# Reshaping a nanobody paratope against a bacterial A/B barrel protein

The surface covered by this binder joins two kinds of structure. One part is helical, with exposed nonpolar and aromatic side chains and a few charged or polar ones at its edges. The other is the neighboring edge of a strand region, where small side chains and exposed backbone offer shallow packing and hydrogen bonds. The target is the stress-response A/B barrel domain-containing protein from bacteria, and the binder is a nanobody (VHH).

Target sequence: MIIAITGFKPKNLLKKFRFLSHAVPLFQLAQKSPGNIHTERFTHQGYYHTLTAWVSRDAMMGYVYSPAHQKAIDLYDILGEGLTCHYESEEIPSSKNALDYWKANGQ

Starting binder sequence: EVQLLESGGGLVQPGGSLRLSCAASGRNIEDLNMAWFRQAPGKERELVSEIKWDGSTNYADSVKGRFTISRDNSKNTLYLQMNSLKPEDTAVYYCNADVLTLSGRYDYWGQGTLVTVSS

Folding the sequences together gives this model.
């Protein structure tokens, strides 16, 4: 399976609320997306993180290139800074292990 | 950051062939939408061909049947095979990567490689 970990840091309080207004529906869309196995969120030091697990790379990329996700990402550029990584695994990590991996590998 | 380096340009006679390469680093090209653009002197940059993350391809009408875009994921390299070249294909050819991730969108360009089609 593919494990994907994101982190997004809004620039200020107003941009945080704009970010969350888009991020909450996207979280729900990921949960309902074909091939999604797991969707979880957590926060750390001003970053909003999402941990997702997918049956395949193609399943994850189908969500990434969905119209709703593309539209949201085009707005995120002005709201703050986002970093992402993914890797292949047979296990879903804990949020602590996901955070550690993201800190080392997020791009 | 993605780095793109084009090669394979040169001078060729009409009807000839060239193969352009674009070596990528920083990300796996199988996750990207990639493309070749070209810019002739005094003209705007135009899309020549693209290959999407799902493997689907598109071509500008002016190059259909003559050019073939492909990639080799093991070498992290994009190719453009150019056959039946015409003088109007003379341009600087650029490799482009449109990187869409779960958290951002980024656009990367190579420095370009010159193709001259002249007798």
């Amino acid at each position: 399976m593919i494990i994907a970990i994101t982190g997004f840091k809004p620039k200020n309080l107003l941009k945080k609320f704009r970010f969350l207004s888009h991020a909450v529906p996207l979280f729900q869309l990921a949960q309902k997306s074909p091939g999604n196995i797991h969707t979880e969120r957590f926060t750390h030091q001003g970053y909003y993180h999402t941990l997702t697990a997918w049956v395949s790379r193609d399943a994850m990329m189908g969500y990434v290139y969905s119209p709703a996700h593309q539209k949201a990402i085009d707005l995120y550029d002005i709201l703050g800074e986002g970093l992402t990584c993914h890797y292949e695994s047979e296990e879903i990590p804990s949020s602590k292990n996901a955070l550690d991996y993201w800190k080392a590998n997020g791009q | 950051e993605v780095q793109l380096l084009e090669s394979g340009g040169g001078l060729v006679q009409p009807g000839g062939s060239l193969r352009l390469s674009c070596a990528a680093s920083g990300r796996n090209i199988e996750d990207l939408n990639m493309a070749w653009f070209r810019q002739a002197p005094g003209k705007e940059r135009e899309l020549v061909s693209e290959i999407k993350w799902d493997g689907s391809t598109n071509y500008a009408d002016s190059v259909k049947g003559r050019f073939t875009i492909s990639r080799d994921n093991s070498k992290n390299t994009l190719y453009l095979q150019m056959n039946s070249l015409k003088p109007e294909d003379t341009a600087v050819y650029y490799c482009n990567a449109d990187v869409l991730t779960l958290s951002g969108r980024y656009d990367y360009w190579g420095q370009g490689t010159l193709v001259t089609v002249s007798s």

Residues are numbered sequentially along each chain, not by an antibody scheme. All structures here are computed models, and every outcome comes from a structure prediction model's interface score, with no laboratory test behind it.

In the starting model, binder residues E30, D31 and N33 of CDR1 and W53 of CDR2 lay over the target's helical residues R57, M61, G62 and Y65. CDR3 did the rest: L100 and L102 packed among target residues that included V64 and Y65, S103 and Y106 met the strand residues G82 to T84, and R105 paired with target D74. This starting binder was the first template. A mutant replaced it only if predicted to be better.

## W53I + Y106F

In the template, W53 packed on target M61, G62 and Y65, while the side chain of Y106 hydrogen-bonded to the backbone of target G82. Following W53I + Y106F, this binder was predicted to bind the target more weakly than the template. Neither new side chain was placed with confidence. A likely reason is that isoleucine offered less surface than tryptophan and phenylalanine lacked the hydroxyl needed for the hydrogen bond, but the two effects cannot be separated. The template was kept.

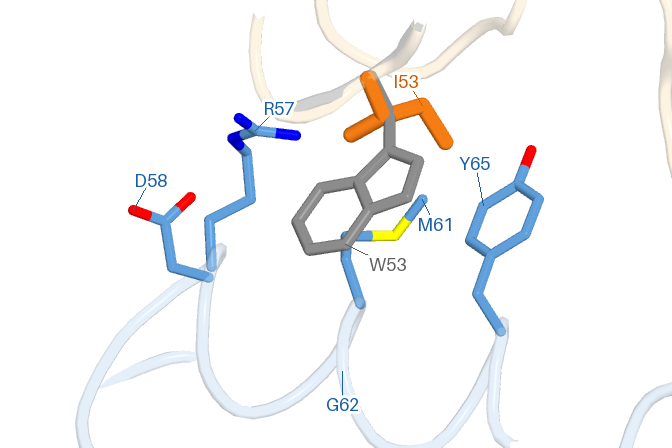
Close-up of W53I, with the old side chain in gray, the new one in orange and target residues R57, D58, M61, G62 and Y65 in blue. Each close-up shows one of several predicted models, with close polar atoms joined by dashes; some don't hold up in repeat predictions, and the text doesn't count them.

## N33W + S103R

N33 packed on target Y65. S103 sat against G82 and L83, and its side chain hydrogen-bonded to the backbone of L83 and to T84. If N33W + S103R was made, binding to the target was likely to be much poorer. The model gave no reliable position for either replacement. Both mutations put a far larger side chain where a small one had fitted, so crowding may be to blame, though which mutation mattered more is unknown. The template again stood.

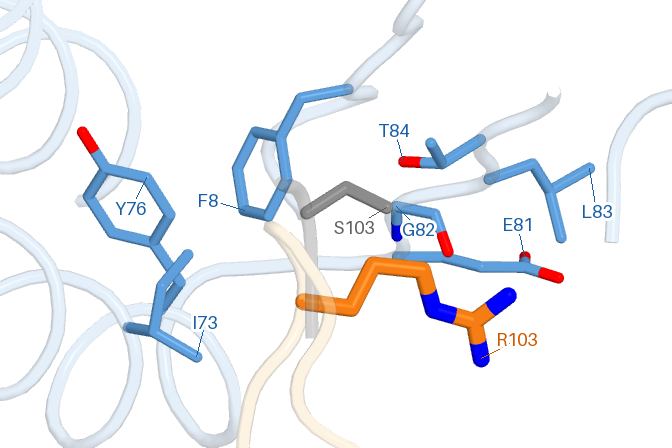
Close-up of S103R with target residues F8, I73, Y76, E81, G82, L83 and T84.

## V99A + L102F

V99 had no steady contact with the target. L102 packed on target T6, Y63, V64 and T84, and its backbone hydrogen-bonded to H69. There was reason to expect that V99A + L102F made binding to the target stronger. F102 kept the earlier contacts and also reached A4, W54 and M60, while A99 only grazed Y65. The backbones of D98 and L100 gained hydrogen bonds to Y65, and S103 lost its packing on L83. The larger aromatic ring probably filled the nonpolar pocket better, although V99A may have contributed. Both mutations were carried into the new template.

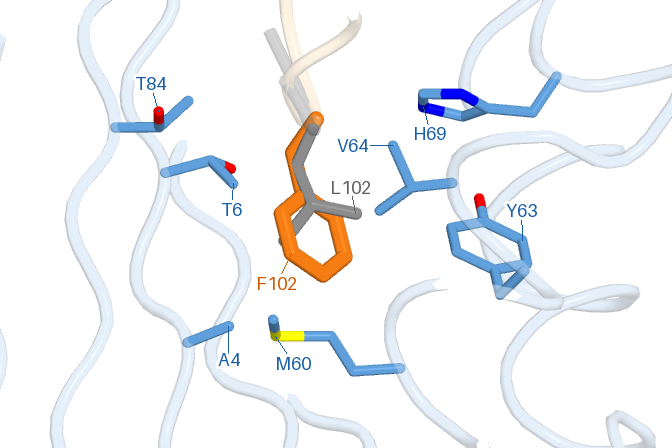
Close-up of L102F with target residues A4, T6, M60, Y63, V64, H69 and T84.

## W53Y + S103R

W53 still packed on target M61, G62 and Y65, and S103 now packed on G82. Following W53Y + S103R, this binder was predicted to bind the target more weakly. The placement of both new side chains was uncertain. Arginine's bulk and charge may have suited the space beside G82 poorly, but the smaller ring at position 53 could equally have played a part. The template did not change.

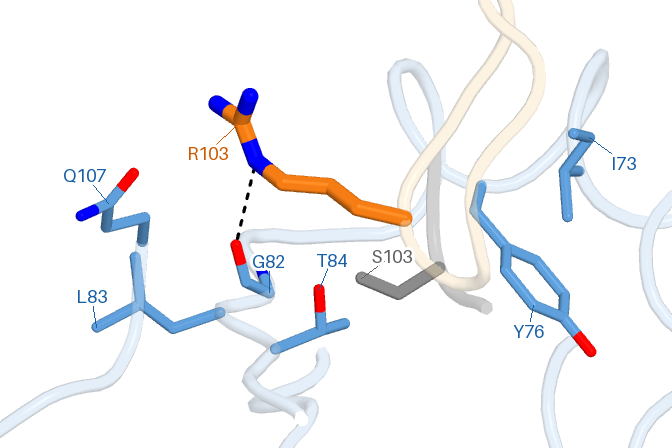
Close-up of S103R with target residues I73, Y76, G82, L83, T84 and Q107.

## F102N

F102 packed on target A4, T6, W54, M60, Y63, V64 and T84, with its backbone hydrogen-bonded to H69. If F102N was made, binding to the target was likely to be much poorer. No dependable pose emerged for N102. Because this mutation was made alone, the predicted loss belongs to it: a small, polar amide was probably a poor substitute for an aromatic ring in a largely nonpolar pocket. F102 stayed in the template.

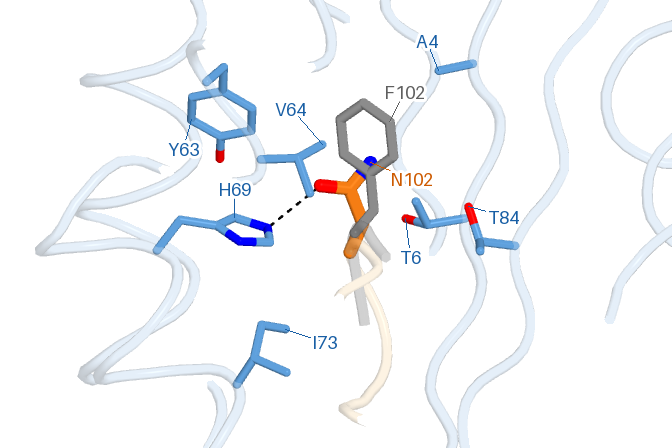
Close-up of F102N with target residues A4, T6, Y63, V64, H69, I73 and T84.

## L100E

L100 packed on target V64, Y65 and Q70, and its backbone hydrogen-bonded to Y65. There was reason to expect that L100E made binding to the target weaker. E100 kept the backbone bond and the packing on Y65 and Q70, and its side chain gained a hydrogen bond to Q70, but contact with V64 was gone. W53 also picked up packing on D58. The likely cost was placing a charged group in partly nonpolar surroundings, which one new hydrogen bond did not repay. L100 was retained.

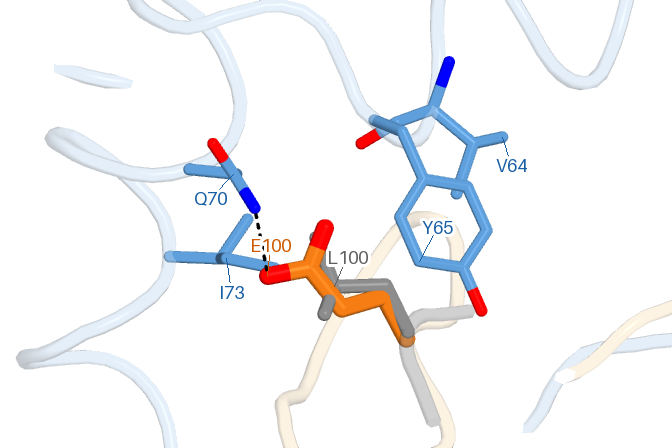
Close-up of L100E with target residues V64, Y65, Q70 and I73.

## W53I + F102L

W53 covered target M61, G62 and Y65, while F102 filled the pocket lined by A4, T6, W54, M60, Y63, V64 and T84. Following W53I + F102L, this binder was predicted to bind the target much more weakly. Neither substitute settled into a trustworthy position. Both mutations exchanged an aromatic side chain for a smaller aliphatic one, so lost packing is a reasonable inference, but its division between the two sites is not known. The template was unchanged.

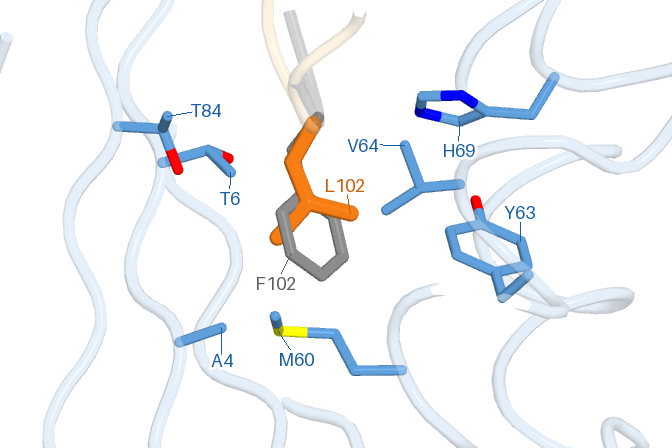
Close-up of F102L with target residues A4, T6, M60, Y63, V64, H69 and T84.

## L100R + F102Y

L100 packed on target V64, Y65 and Q70, and F102 occupied its pocket between the helical and strand residues. If L100R + F102Y was made, binding to the target was likely to be much poorer. The model could not place either new side chain convincingly. The mutations brought a positive charge and an extra hydroxyl to sites that had held purely nonpolar side chains, and that added polarity may explain the drop. The mutant was set aside.

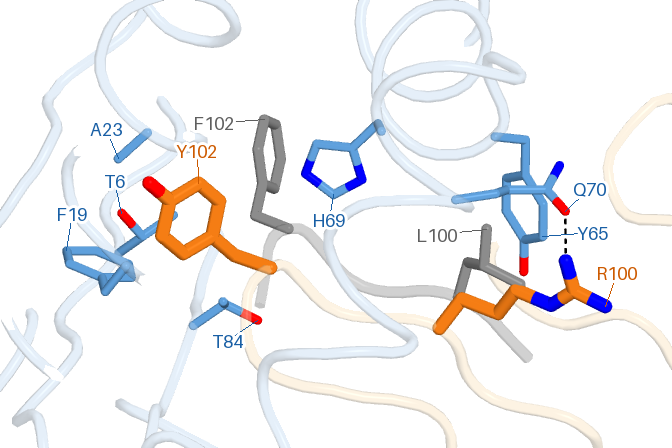
Close-up of F102Y and L100R with target residues T6, F19, A23, Y65, H69, Q70 and T84.

## F102Y + S103R

F102 was in the same pocket, and its neighbor S103 packed on target G82. There was reason to expect that F102Y + S103R made binding to the target much weaker. Once more, the positions of the new side chains were unreliable. Tyrosine is close to phenylalanine in shape, so its hydroxyl may have been unwelcome in the pocket, but the bulky, charged arginine beside it prevents a firm assignment. The template remained as it was.

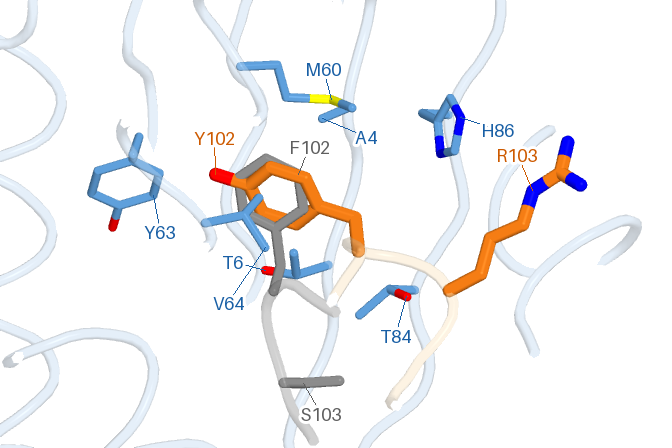
Close-up of F102Y and S103R with target residues A4, T6, M60, Y63, V64, T84 and H86.

## N33D

N33 packed on target Y65. Following N33D, this binder was predicted to bind the target more weakly. D33 still packed on Y65, so the contacts do not explain the result. The mutation exchanged a neutral amide for a negatively charged group of similar size, which makes charge the natural suspect but no more than that. N33 was kept.

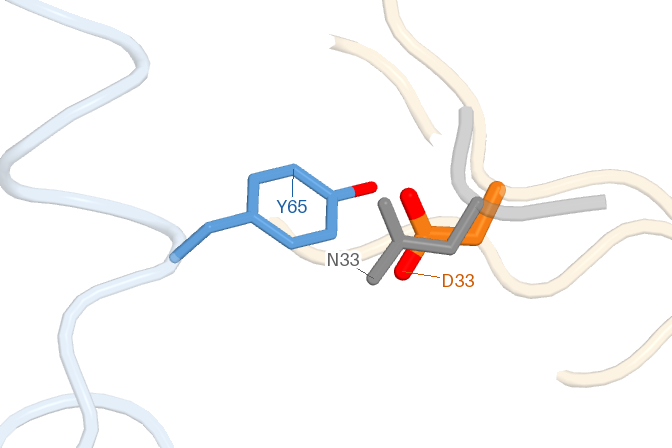
Close-up of N33D with target residue Y65.

## S103V

S103 packed on target G82. If S103V was made, binding to the target was likely to be better. V103 packed on T6, G82, L83 and T84, and W53 gained contact with D58. In exchange, D31 lost packing on M61, and F102 lost packing on T84. Valine's larger nonpolar side chain probably covered this strand edge better than serine had. As the only mutation in this mutant, S103V accounts for the predicted gain, and it entered the template.

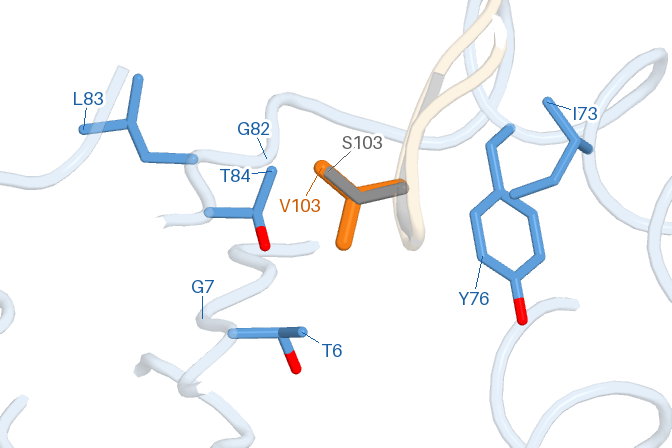
Close-up of S103V with target residues T6, G7, I73, Y76, G82, L83 and T84.

## E30R + D31G

E30 packed on target R57, and its backbone hydrogen-bonded to that residue. D31 formed a salt bridge with R57 and a backbone hydrogen bond to Y65. There was reason to expect that E30R + D31G made binding to the target stronger. R30 still packed on R57 despite the like charges, and G31 made only slight contact with M61 and Y65. The backbone of N33 gained a hydrogen bond to Y65, while W53 lost D58. These contacts do not account for the gain, since a salt bridge had disappeared. Both mutations were carried forward.

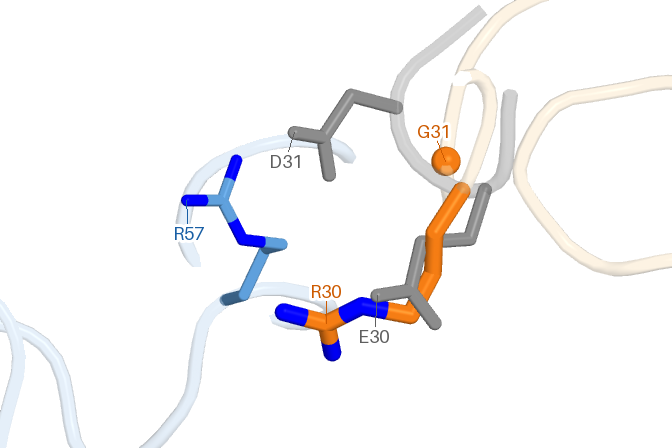
Close-up of D31G and E30R with target residue R57.

## L100I + F102L

L100 packed on target V64, Y65, Q70 and I73, and F102 on A4, T6, M60, Y63 and V64. Following L100I + F102L, this binder was predicted to bind the target much more weakly. I100 kept all of its predecessor's contacts. L102 kept T6, Y63, V64 and the backbone bond to H69 but lost A4 and M60. The backbone hydrogen bond to Y65 passed from N33 to G31. Leucine's smaller reach in the pocket is a plausible cause, although L100I may have added to the loss. The template held.

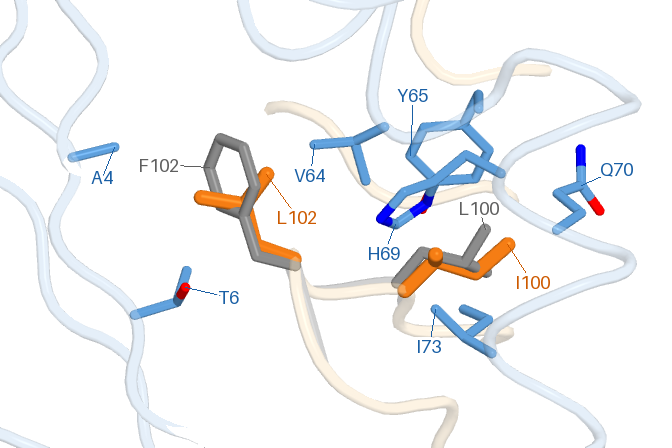
Close-up of F102L and L100I with target residues A4, T6, V64, Y65, H69, Q70 and I73.

## L100H + R105K

L100 had the same packing and a backbone hydrogen bond to target Y65. R105 hydrogen-bonded to Q70 and formed a salt bridge with D74. If L100H + R105K was made, binding to the target was likely to be much poorer. Neither replacement had a clear pose. Lysine preserved the positive charge, so the more polar histidine among nonpolar neighbors may have been the greater problem, but the pair was not separated. Neither mutation was adopted.

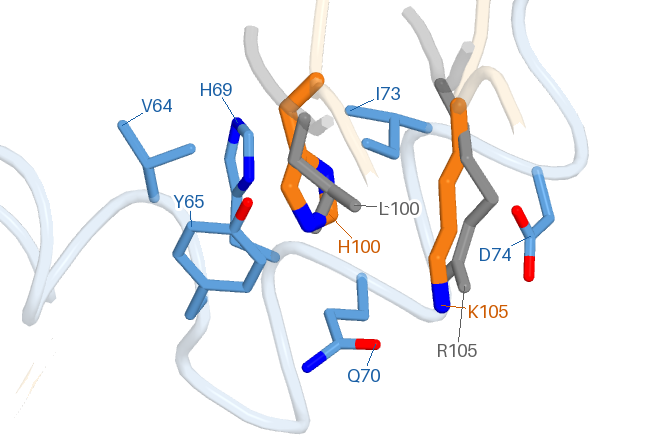
Close-up of L100H and R105K with target residues V64, Y65, H69, Q70, I73 and D74.

## W53Y + A99L

W53 packed on target M61, G62 and Y65, and A99 lightly met Y65. There was reason to expect that W53Y + A99L made binding to the target weaker. Y53 kept all three contacts, and L99 touched Y65 no more than alanine had. The backbone hydrogen bond from N33 to Y65 was lost. Tyrosine's smaller ring may have covered the helix less fully, but A99L could also have contributed. The template was retained.

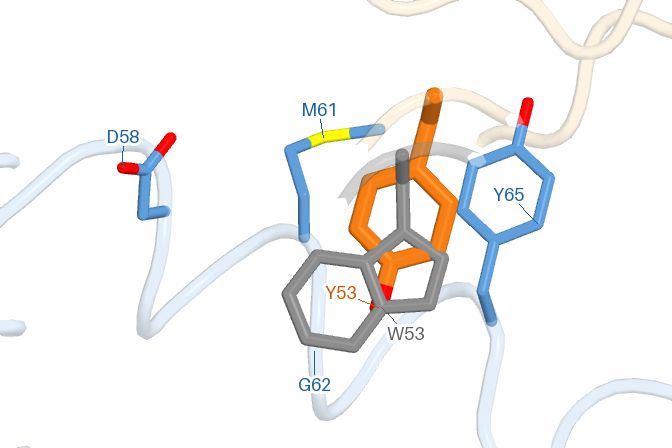
Close-up of W53Y with target residues D58, M61, G62 and Y65.

## W53F

W53 packed on target M61, G62 and Y65. Following W53F, this binder was predicted to bind the target much more weakly. F53 was not confidently positioned. With no other mutation present, the predicted loss can be assigned to this one. Phenylalanine is aromatic but smaller than tryptophan, which suggests that size mattered here as well as aromaticity. W53 stayed.

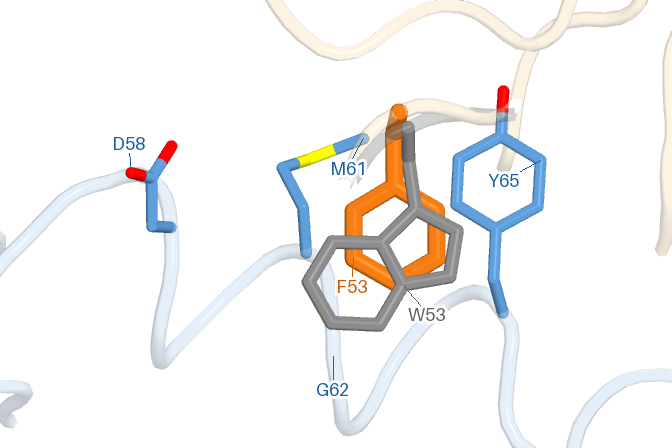
Close-up of W53F with target residues D58, M61, G62 and Y65.

## G31D + D98L

G31 lay lightly against target M61 and Y65, and the backbone of D98 hydrogen-bonded to Y65. If G31D + D98L was made, binding to the target was likely to be better. D31 regained the salt bridge with R57 and a backbone hydrogen bond to Y65, and L98 kept its own backbone bond. W53 regained D58, while N33 lost its backbone bond and L100 its packing on I73. Opposite charges at D31 and R57 may have helped, but an earlier gain had included D31G, so the value of this acid remains uncertain. Both mutations were accepted.

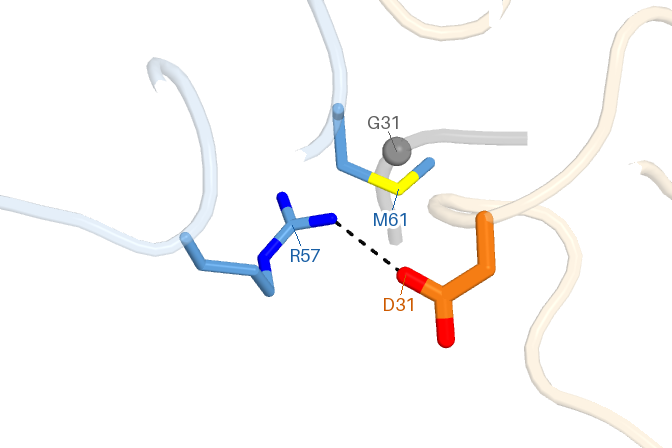
Close-up of G31D with target residues R57 and M61.

## The resulting binder

This last mutant was the best overall, with predicted binding far stronger than that of the starting binder. It differed from the start by E30R, D98L, V99A, L102F and S103V; position 31 had returned to aspartate.

Final binder sequence: EVQLLESGGGLVQPGGSLRLSCAASGRNIRDLNMAWFRQAPGKERELVSEIKWDGSTNYADSVKGRFTISRDNSKNTLYLQMNSLKPEDTAVYYCNALALTFVGRYDYWGQGTLVTVSS

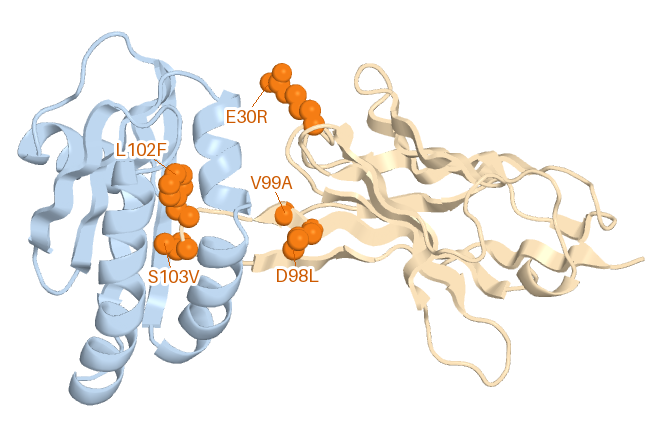
The whole final complex, with the target in pale blue, the binder in pale orange and the side chains that differ from the start as orange spheres.

## What this target wants from a binder

The predictions favor a large aromatic anchor at binder position 102, within the pocket formed by target A4, T6, M60, Y63 and V64. Phenylalanine served best. Asparagine alone was much poorer, and leucine and tyrosine appeared only in much poorer pairs. Position 53 favored tryptophan against M61, G62 and Y65; phenylalanine alone fell well short, and isoleucine and tyrosine did no better in combination.

Position 100 favored leucine. Glutamate alone was poorer, and mutants carrying arginine, histidine or isoleucine were much poorer, each with a second mutation involved. At position 103, a compact nonpolar side chain suited the G82 to T84 edge: valine alone improved on serine, while arginine appeared only in poorer pairs.

Around the rim, N33 was preferred to aspartate. R105, facing Q70 and D74, and Y106, near G82, are sensible to keep, though neither was tested alone. Arginine at 30, aspartate at 31, leucine at 98 and alanine at 99 belong to the best binder, but their separate contributions are unresolved. The main things to avoid are shrinking the aromatic anchors, placing charge at position 100, and crowding the strand edge with a long charged side chain.